Interviewer: A lone aspartate stands out among the alanines at one end of this site. It belongs to our target, a MarR family transcriptional regulator from Rhodococcus.

The target sequence is: MVQADRDDAVMVDTLAVDRAAALVRAAVRGALTGSDLTLDQWRVVDHLASVEEATMSAISAVTLIPGPSLTRTVDRLVDAALAYRTLDSYDRRRMMVRLSARGIARHRALAPAVTAALADAFAPLAPAELRELGTLLEKLTTR

The starting minibinder, 64 residues long, is: EEMTFEEDLREFERAYRQGLKNARARLRRRGIEGEGADRIIAIYHRAARKELRKEIEHHARRAR

How do they meet?

Designer: All structures and outcomes here are computed predictions, not measurements, and real binding may differ. The binder lays two helices along a target helix. That aspartate, the target's Asp120, pairs with the binder's Arg26 and Arg30. In the middle, the target offers Pro112 and several alanines, and beyond them its Arg106 and Arg108 meet binder glutamates.

Interviewer: The first binder variant has tryptophan in place of Arg26 and phenylalanine in place of Tyr44. What happens?

Designer: Besides its salt bridge, Arg26 touches the target's Ala27, while Tyr44 covers the target's Pro112, Ala113 and Ala116. The variant ranks far worse, with no reliable placement on the target. Losing the charge pair may matter, but the mutations' effects cannot be separated.

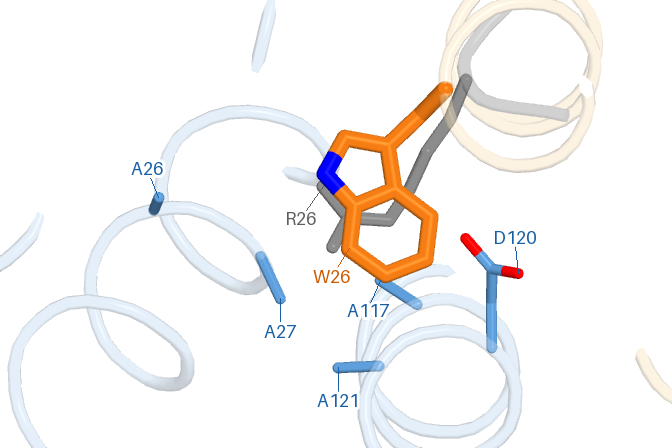
Tryptophan in place of Arg26, overlaid on the earlier pose, with the old side chain gray, the new one orange and target residues, including Ala27 and Asp120, blue. Here and below, any dashes link polar atoms that lie close in one sampled model; the text follows the consensus of the predictions, so the two can differ.

Interviewer: What about aspartate in place of Glu1?

Designer: Glu1 sits at the binder's tip, without lasting target contact. This ranks better and becomes the template, the design that further mutations build on. Asp1 also stays clear, although the binder's Gln18 now meets the target's Gly34. The contacts do not explain how that follows.

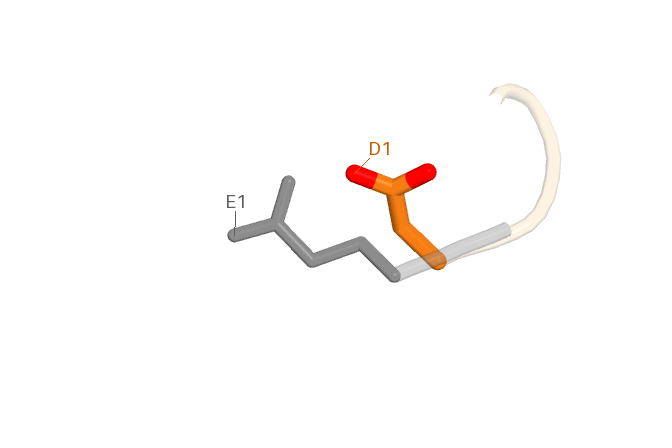
Aspartate in place of Glu1, with no target residue close enough to draw.

Interviewer: And phenylalanine in place of Arg26, threonine in place of Glu33 and threonine in place of Ala47?

Designer: Arg26 pairs with the target's Asp120, Glu33 lies free in the loop, and Ala47 rests on the target's Pro112 and Thr115. By the model, this variant is far less likely to bind, and its position is uncertain. Losing the arginine is again a suspect, though either threonine could contribute.

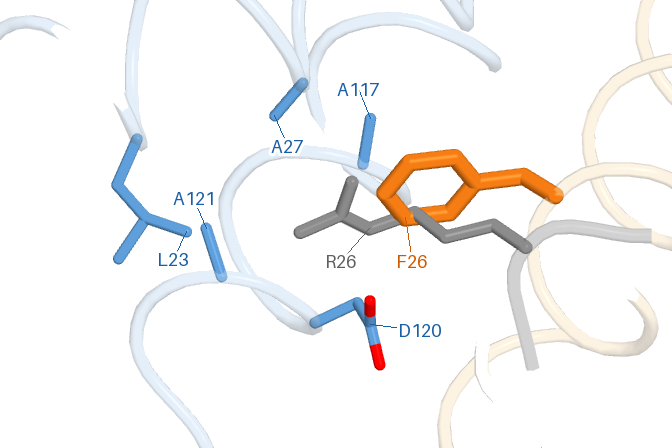
Phenylalanine in place of Arg26, near the target's Ala27, Ala117 and Asp120.

Interviewer: How does glutamine in place of Gly36 fare?

Designer: Gly36, in the second helix, has no regular target partner. The variant ranks worse. Glutamine only grazes the target's Ala123, while the binder's Asn22 loses a hydrogen bond to the target's Ala31 backbone. Perhaps the added side chain alters how the helices sit.

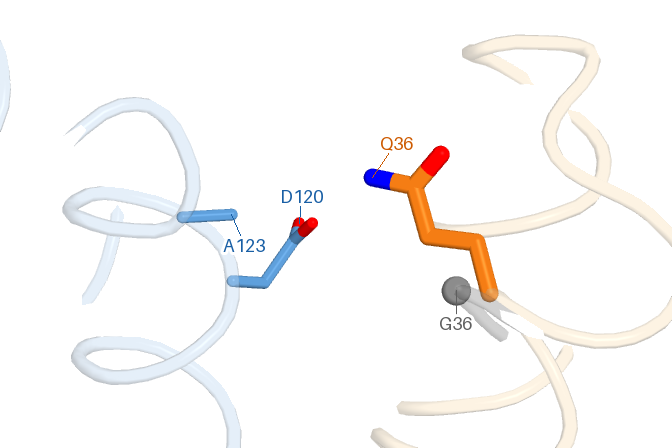
Glutamine in place of Gly36, with the target's Asp120 and Ala123.

Interviewer: Next, isoleucine in place of Leu27 with glutamine in place of Glu55?

Designer: Leu27 brushes the target's Asp120, and Glu55 forms a salt bridge with its Arg108. Together the mutations are predicted to destabilize the complex. Ile27 loses touch, and Gln55 merely skims Arg108. The binder's Met3 gains contact with the target's Arg102, but its Glu7 loses a bridge there and its Asp8 leaves the target's Ala105. Weaker charge pairing is a plausible cause.

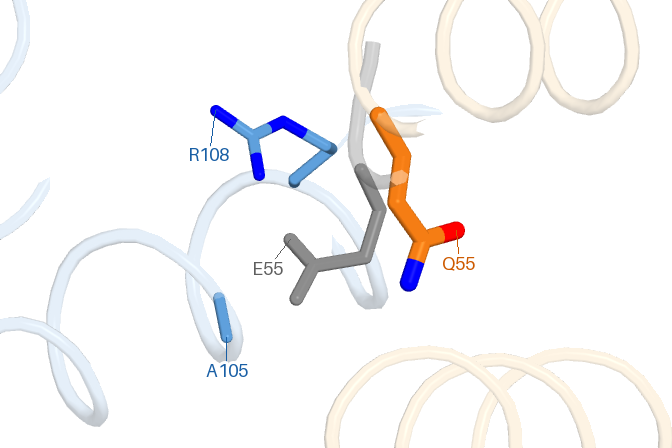
Glutamine in place of Glu55, beside the target's Ala105 and Arg108.

Interviewer: What does tryptophan in place of Tyr44 do?

Designer: The tyrosine lies across the target's Pro112, Ala113 and Ala116, at the center of the interface. Tryptophan ranks far worse, and no dependable complex emerges. Proline and alanine cannot flex out of the way, so the larger ring may not fit.

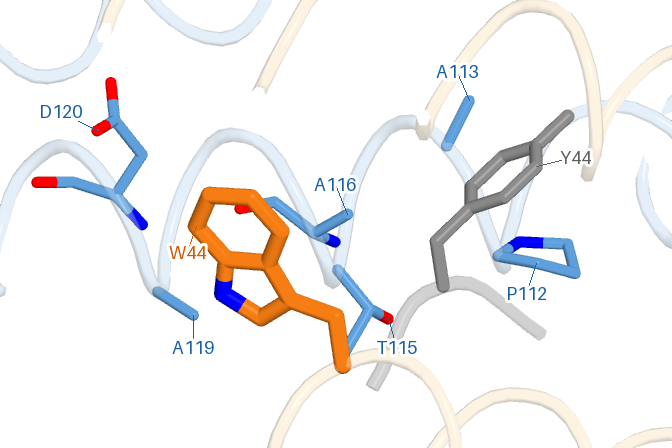
Tryptophan in place of Tyr44, by the target's Pro112, Ala113 and Ala116.

Interviewer: And tyrosine in place of Ile32?

Designer: From the loop, Ile32 just reaches the target's Asp120. The model makes binding far less likely and finds no convincing arrangement. A bulky ring may crowd the turn or the aspartate.

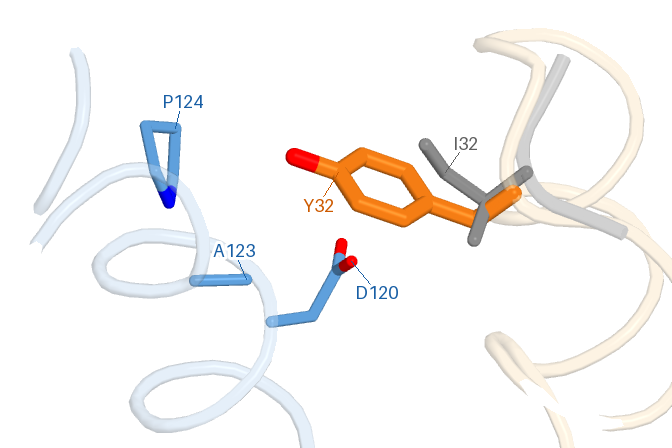
Tyrosine in place of Ile32, overlaid on the earlier pose near the target's Asp120, Ala123 and Pro124.

Interviewer: What about aspartate in place of His58?

Designer: His58, late in the second helix, lightly touches the target's Arg108. This variant ranks far better and is the new template. Asp58 forms a salt bridge with that arginine, the binder's Asp8 bridges to the target's Arg102, and its Arg26 settles against the target's Ala117. A negative charge probably suits this basic patch better than a mostly neutral histidine.

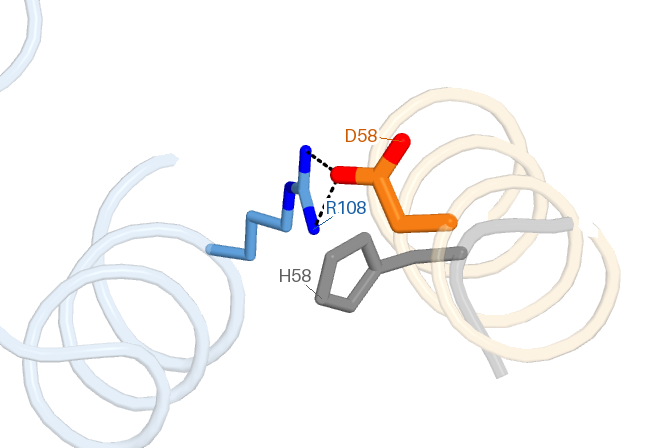
Aspartate in place of His58, with the target's Arg108.

Interviewer: Then valine in place of Ala23 and leucine in place of Ile43?

Designer: Ala23 has no consistent contact, and Ile43 leans on the target's Ala119. The pair is predicted to stabilize the complex, so both carry forward. Val23 reaches the target's Ala116, while Leu43 skims its Thr115, Ala116 and Ala119. The binder's Asn22 and Leu27 gain packing against the target's Ala31 and Asp120, respectively, though some contacts with the target's Gly30, Arg106 and Thr115 disappear. Valine may fill a gap above the alanines, but neither mutation appears alone.

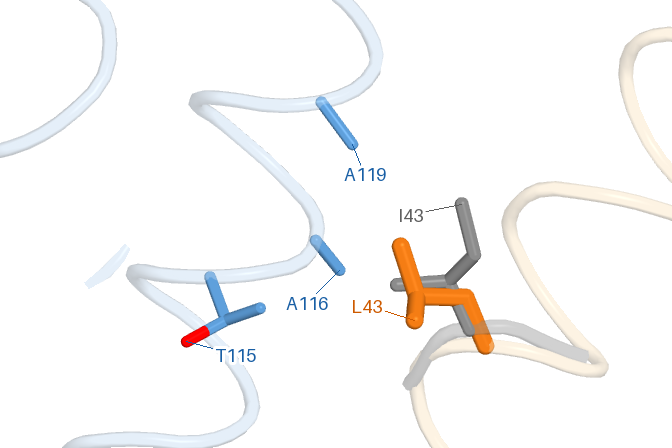
Leucine in place of Ile43, near the target's Thr115, Ala116 and Ala119.

Interviewer: How about asparagine in place of Arg26?

Designer: Arg26 now runs along the target's Ala27, Ala117 and Ala121 while bridging to its Asp120. Asparagine ranks worse. It hydrogen bonds to the aspartate, but the packing goes, as does packing by the binder's Asn22, Val23 and Leu27. Arginine seems useful for both its charge and its long hydrocarbon stem.

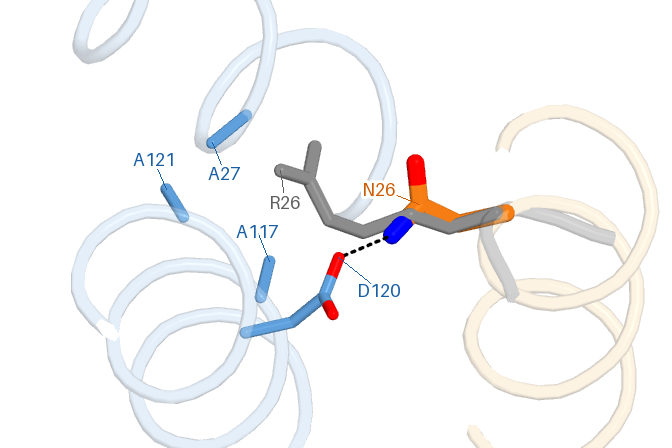
Asparagine in place of Arg26, among the target's Ala27, Ala117, Asp120 and Ala121.

Interviewer: Consider leucine in place of Glu11, leucine in place of Asn22 and tyrosine in place of Leu43.

Designer: Glu11 pairs with the target's Arg106, Asn22 hydrogen bonds to the target's backbone at Ala31 and Thr33, and Leu43 sits lightly on the target helix. The combination ranks far worse, leaving no trustworthy pose. Leucine can make neither polar interaction, and tyrosine adds bulk; any of these could be responsible.

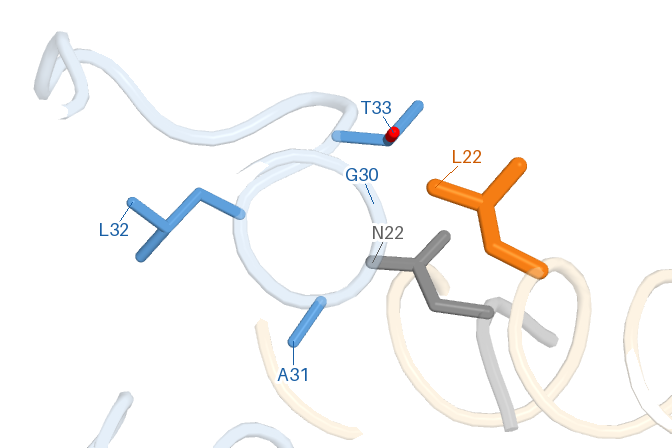
Leucine in place of Asn22, overlaid on the earlier pose beside the target's Gly30, Ala31, Leu32 and Thr33.

Interviewer: What happens with phenylalanine in place of Tyr44 by itself?

Designer: Tyr44 still covers the target's Pro112, Ala113 and Ala116. Removing its hydroxyl is predicted to destabilize the complex greatly. The binder shifts and Phe44 has no stable contact. Its Asp8, Asn22 and Arg26 also lose interactions with the target's Arg102, Ala31 and Ala117, respectively. The tyrosine shows no hydrogen bond to the target, so its contacts leave the shift unexplained.

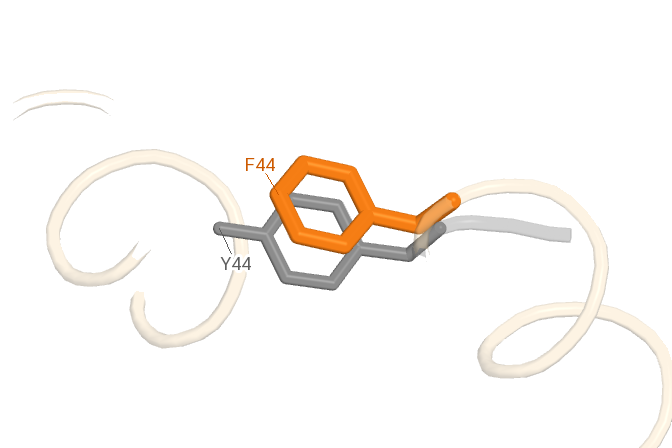
Phenylalanine in place of Tyr44, with the old binder overlaid on the new pose and no target residue close enough to draw.

Interviewer: And threonine in place of Ile32, phenylalanine in place of Tyr44 and serine in place of Ala47?

Designer: Ile32 grazes the target's Asp120, Tyr44 covers the central patch, and Ala47 touches the target's Pro112. This variant ranks better, and all three mutations enter the template. Thr32 hydrogen bonds to the aspartate, Phe44 keeps the tyrosine's contacts, and Ser47 stays on the proline. The binder's Arg26 adds a hydrogen bond to the target's Ala117 backbone, and its Glu11 and Val23 gain packing on the target's Arg106 and Ala113. Phenylalanine's effect evidently depends on its company. Threonine may anchor the pose, but serine could matter too.

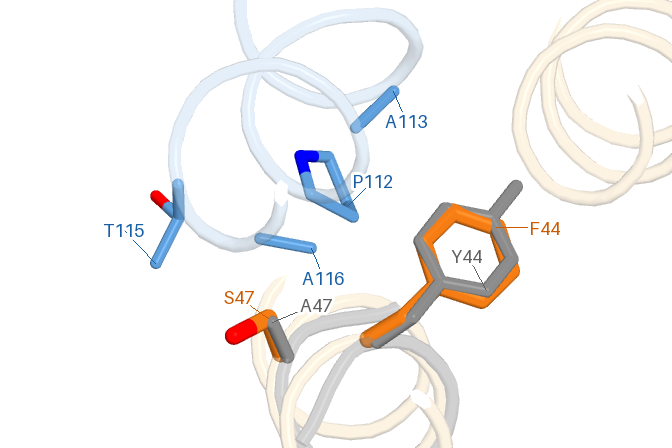
Phenylalanine in place of Tyr44 and serine in place of Ala47, with the target's Pro112, Ala113, Thr115 and Ala116.

Interviewer: What of tryptophan in place of Gln18, methionine in place of Leu43 and aspartate in place of Glu51?

Designer: Gln18 meets the target's Gly34, Leu43 its Thr115, and Glu51 its Arg108 and Pro112. Binding is far less likely, by the model. Trp18 keeps the glycine contact, Met43 moves to the target's Ala119, and Asp51 reaches only the arginine. The binder's Asn22 gains a hydrogen bond to the target's Gly30 backbone, but its Phe44 leaves the target's Ala116. Looser central packing may be the cost.

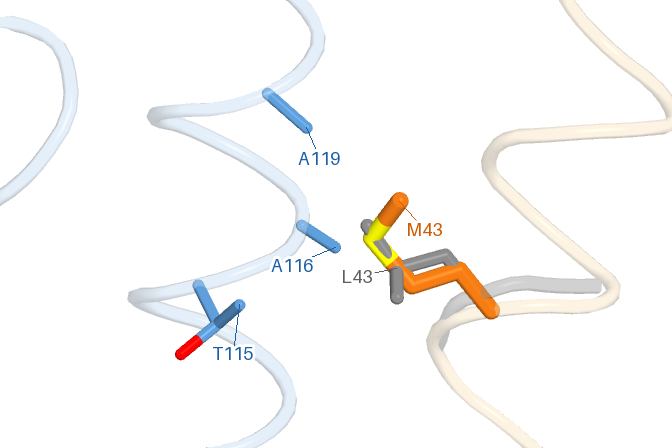
Methionine in place of Leu43, by the target's Thr115, Ala116 and Ala119.

Interviewer: How do tyrosine in place of Glu11 and glutamate in place of Asp58 compare?

Designer: The old residues form salt bridges with the target's Arg106 and Arg108, respectively. The variant ranks about the same, and the template stays. Tyr11 spreads over the target's Arg106, Ala109 and Leu110, while Glu58 hardly contacts Arg108. New packing may offset the lost bridges.

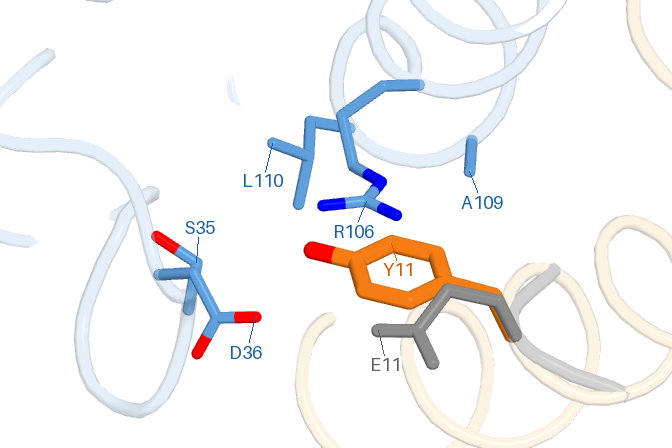
Tyrosine in place of Glu11, near the target's Arg106, Ala109 and Leu110.

Interviewer: And leucine in place of Phe44?

Designer: The ring rests on the target's Pro112, Ala113 and Ala116. With leucine, the design ranks far worse and cannot be placed with confidence. A smaller, branched side chain probably covers this shallow surface less well.

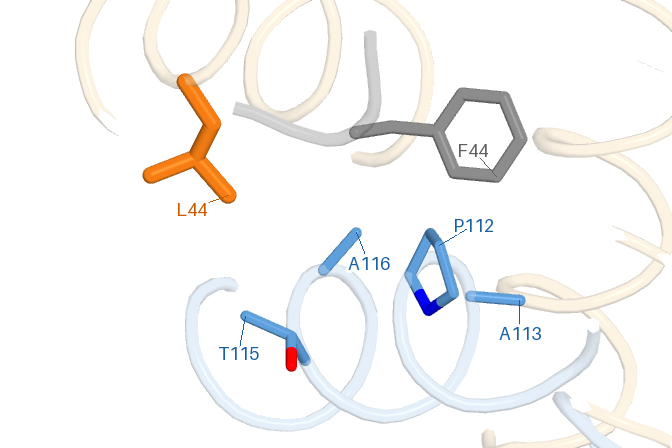
Leucine in place of Phe44, overlaid on the earlier pose by the target's Pro112, Ala113 and Ala116.

Interviewer: What about glutamine in place of Glu7, glycine in place of Ile40 and threonine in place of Ser47?

Designer: Glu7 bridges to the target's Arg102, Ile40 covers its Ala116, Ala119 and Asp120, and Ser47 touches its Pro112. These mutations are predicted to destabilize the complex. Gln7 substitutes a hydrogen bond for the bridge, and Thr47 keeps the proline contact. Gly40 only brushes the target's Ala116, which the binder's Phe44 no longer covers. Losing isoleucine's bulk is a likely contributor, and glycine also tends to weaken helices.

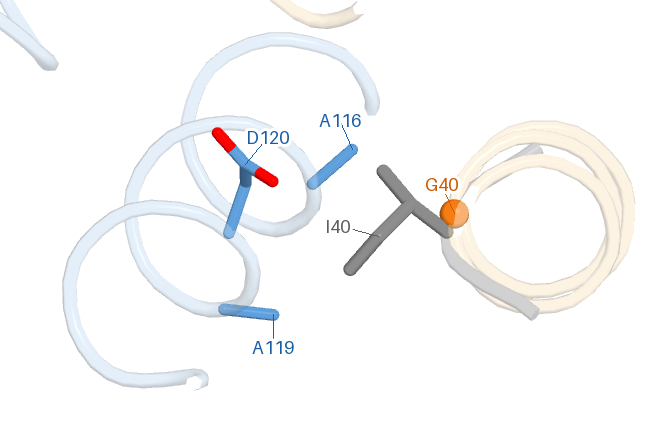
Glycine in place of Ile40, with the target's Ala116, Ala119 and Asp120.

Interviewer: And alanine in place of Arg30?

Designer: Arg30 forms a salt bridge with the target's Asp120. The ranking is essentially unchanged, so the template keeps arginine. Ala30 scarcely reaches the aspartate, and the binder's Arg26 loses contact with the target's Ala27. The bridge may be dispensable because the binder's Arg26 and Thr32 already engage that aspartate.

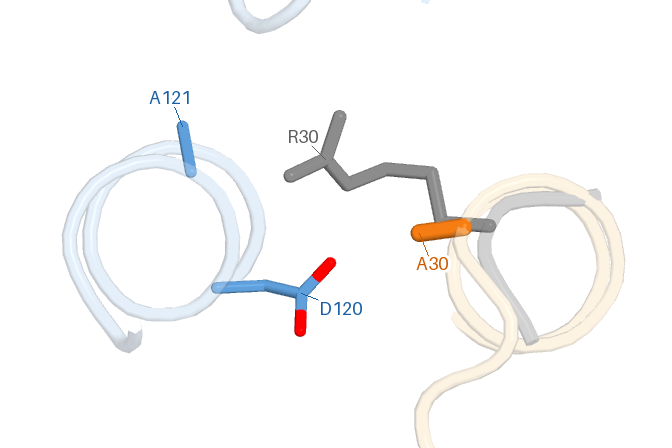
Alanine in place of Arg30, beside the target's Asp120 and Ala121.

Interviewer: Which design comes out best overall?

Designer: The current template, which ranks far better than the start and has a confidently predicted interface. Its new residues are Asp1, Val23, Thr32, Leu43, Phe44, Ser47 and Asp58.

Its sequence is: DEMTFEEDLREFERAYRQGLKNVRARLRRRGTEGEGADRIIALFHRSARKELRKEIEDHARRAR

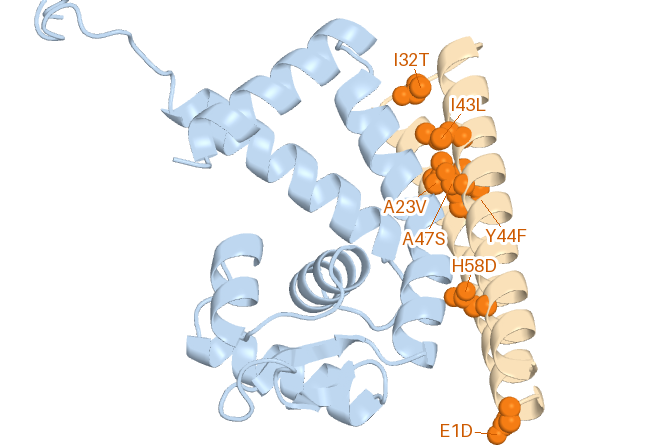
The whole final complex, with the target pale blue, the binder pale orange and side chains that differ from the start as orange spheres.

Interviewer: So what does this target want from a binder?

Designer: The predictions favor a closely fitted nonpolar center between oppositely charged ends. Over the target's Pro112 and neighboring alanines, they favor a single aromatic ring at binder position 44, flanked by Val23, Ile40 and a small residue at 47. That ring can be tyrosine, or phenylalanine when Thr32 and Ser47 accompany it.

Around the target's Asp120, the preferred binder has arginine at 26 and a small hydrogen bond donor at 32, while its Arg30 appears optional. Nearby, its Asn22 supplies hydrogen bonds to the target's backbone. Facing the target's Arg102, Arg106 and Arg108, the predictions favor acidic binder residues, most clearly Asp58, alongside Glu7, Asp8, Glu11 and Glu55, although position 11 may also accept tyrosine.

They disfavor tryptophan or leucine at binder position 44, tyrosine at 32, glutamine at 36 and giving up the arginine at 26. Combinations that thin the central packing also rank worse.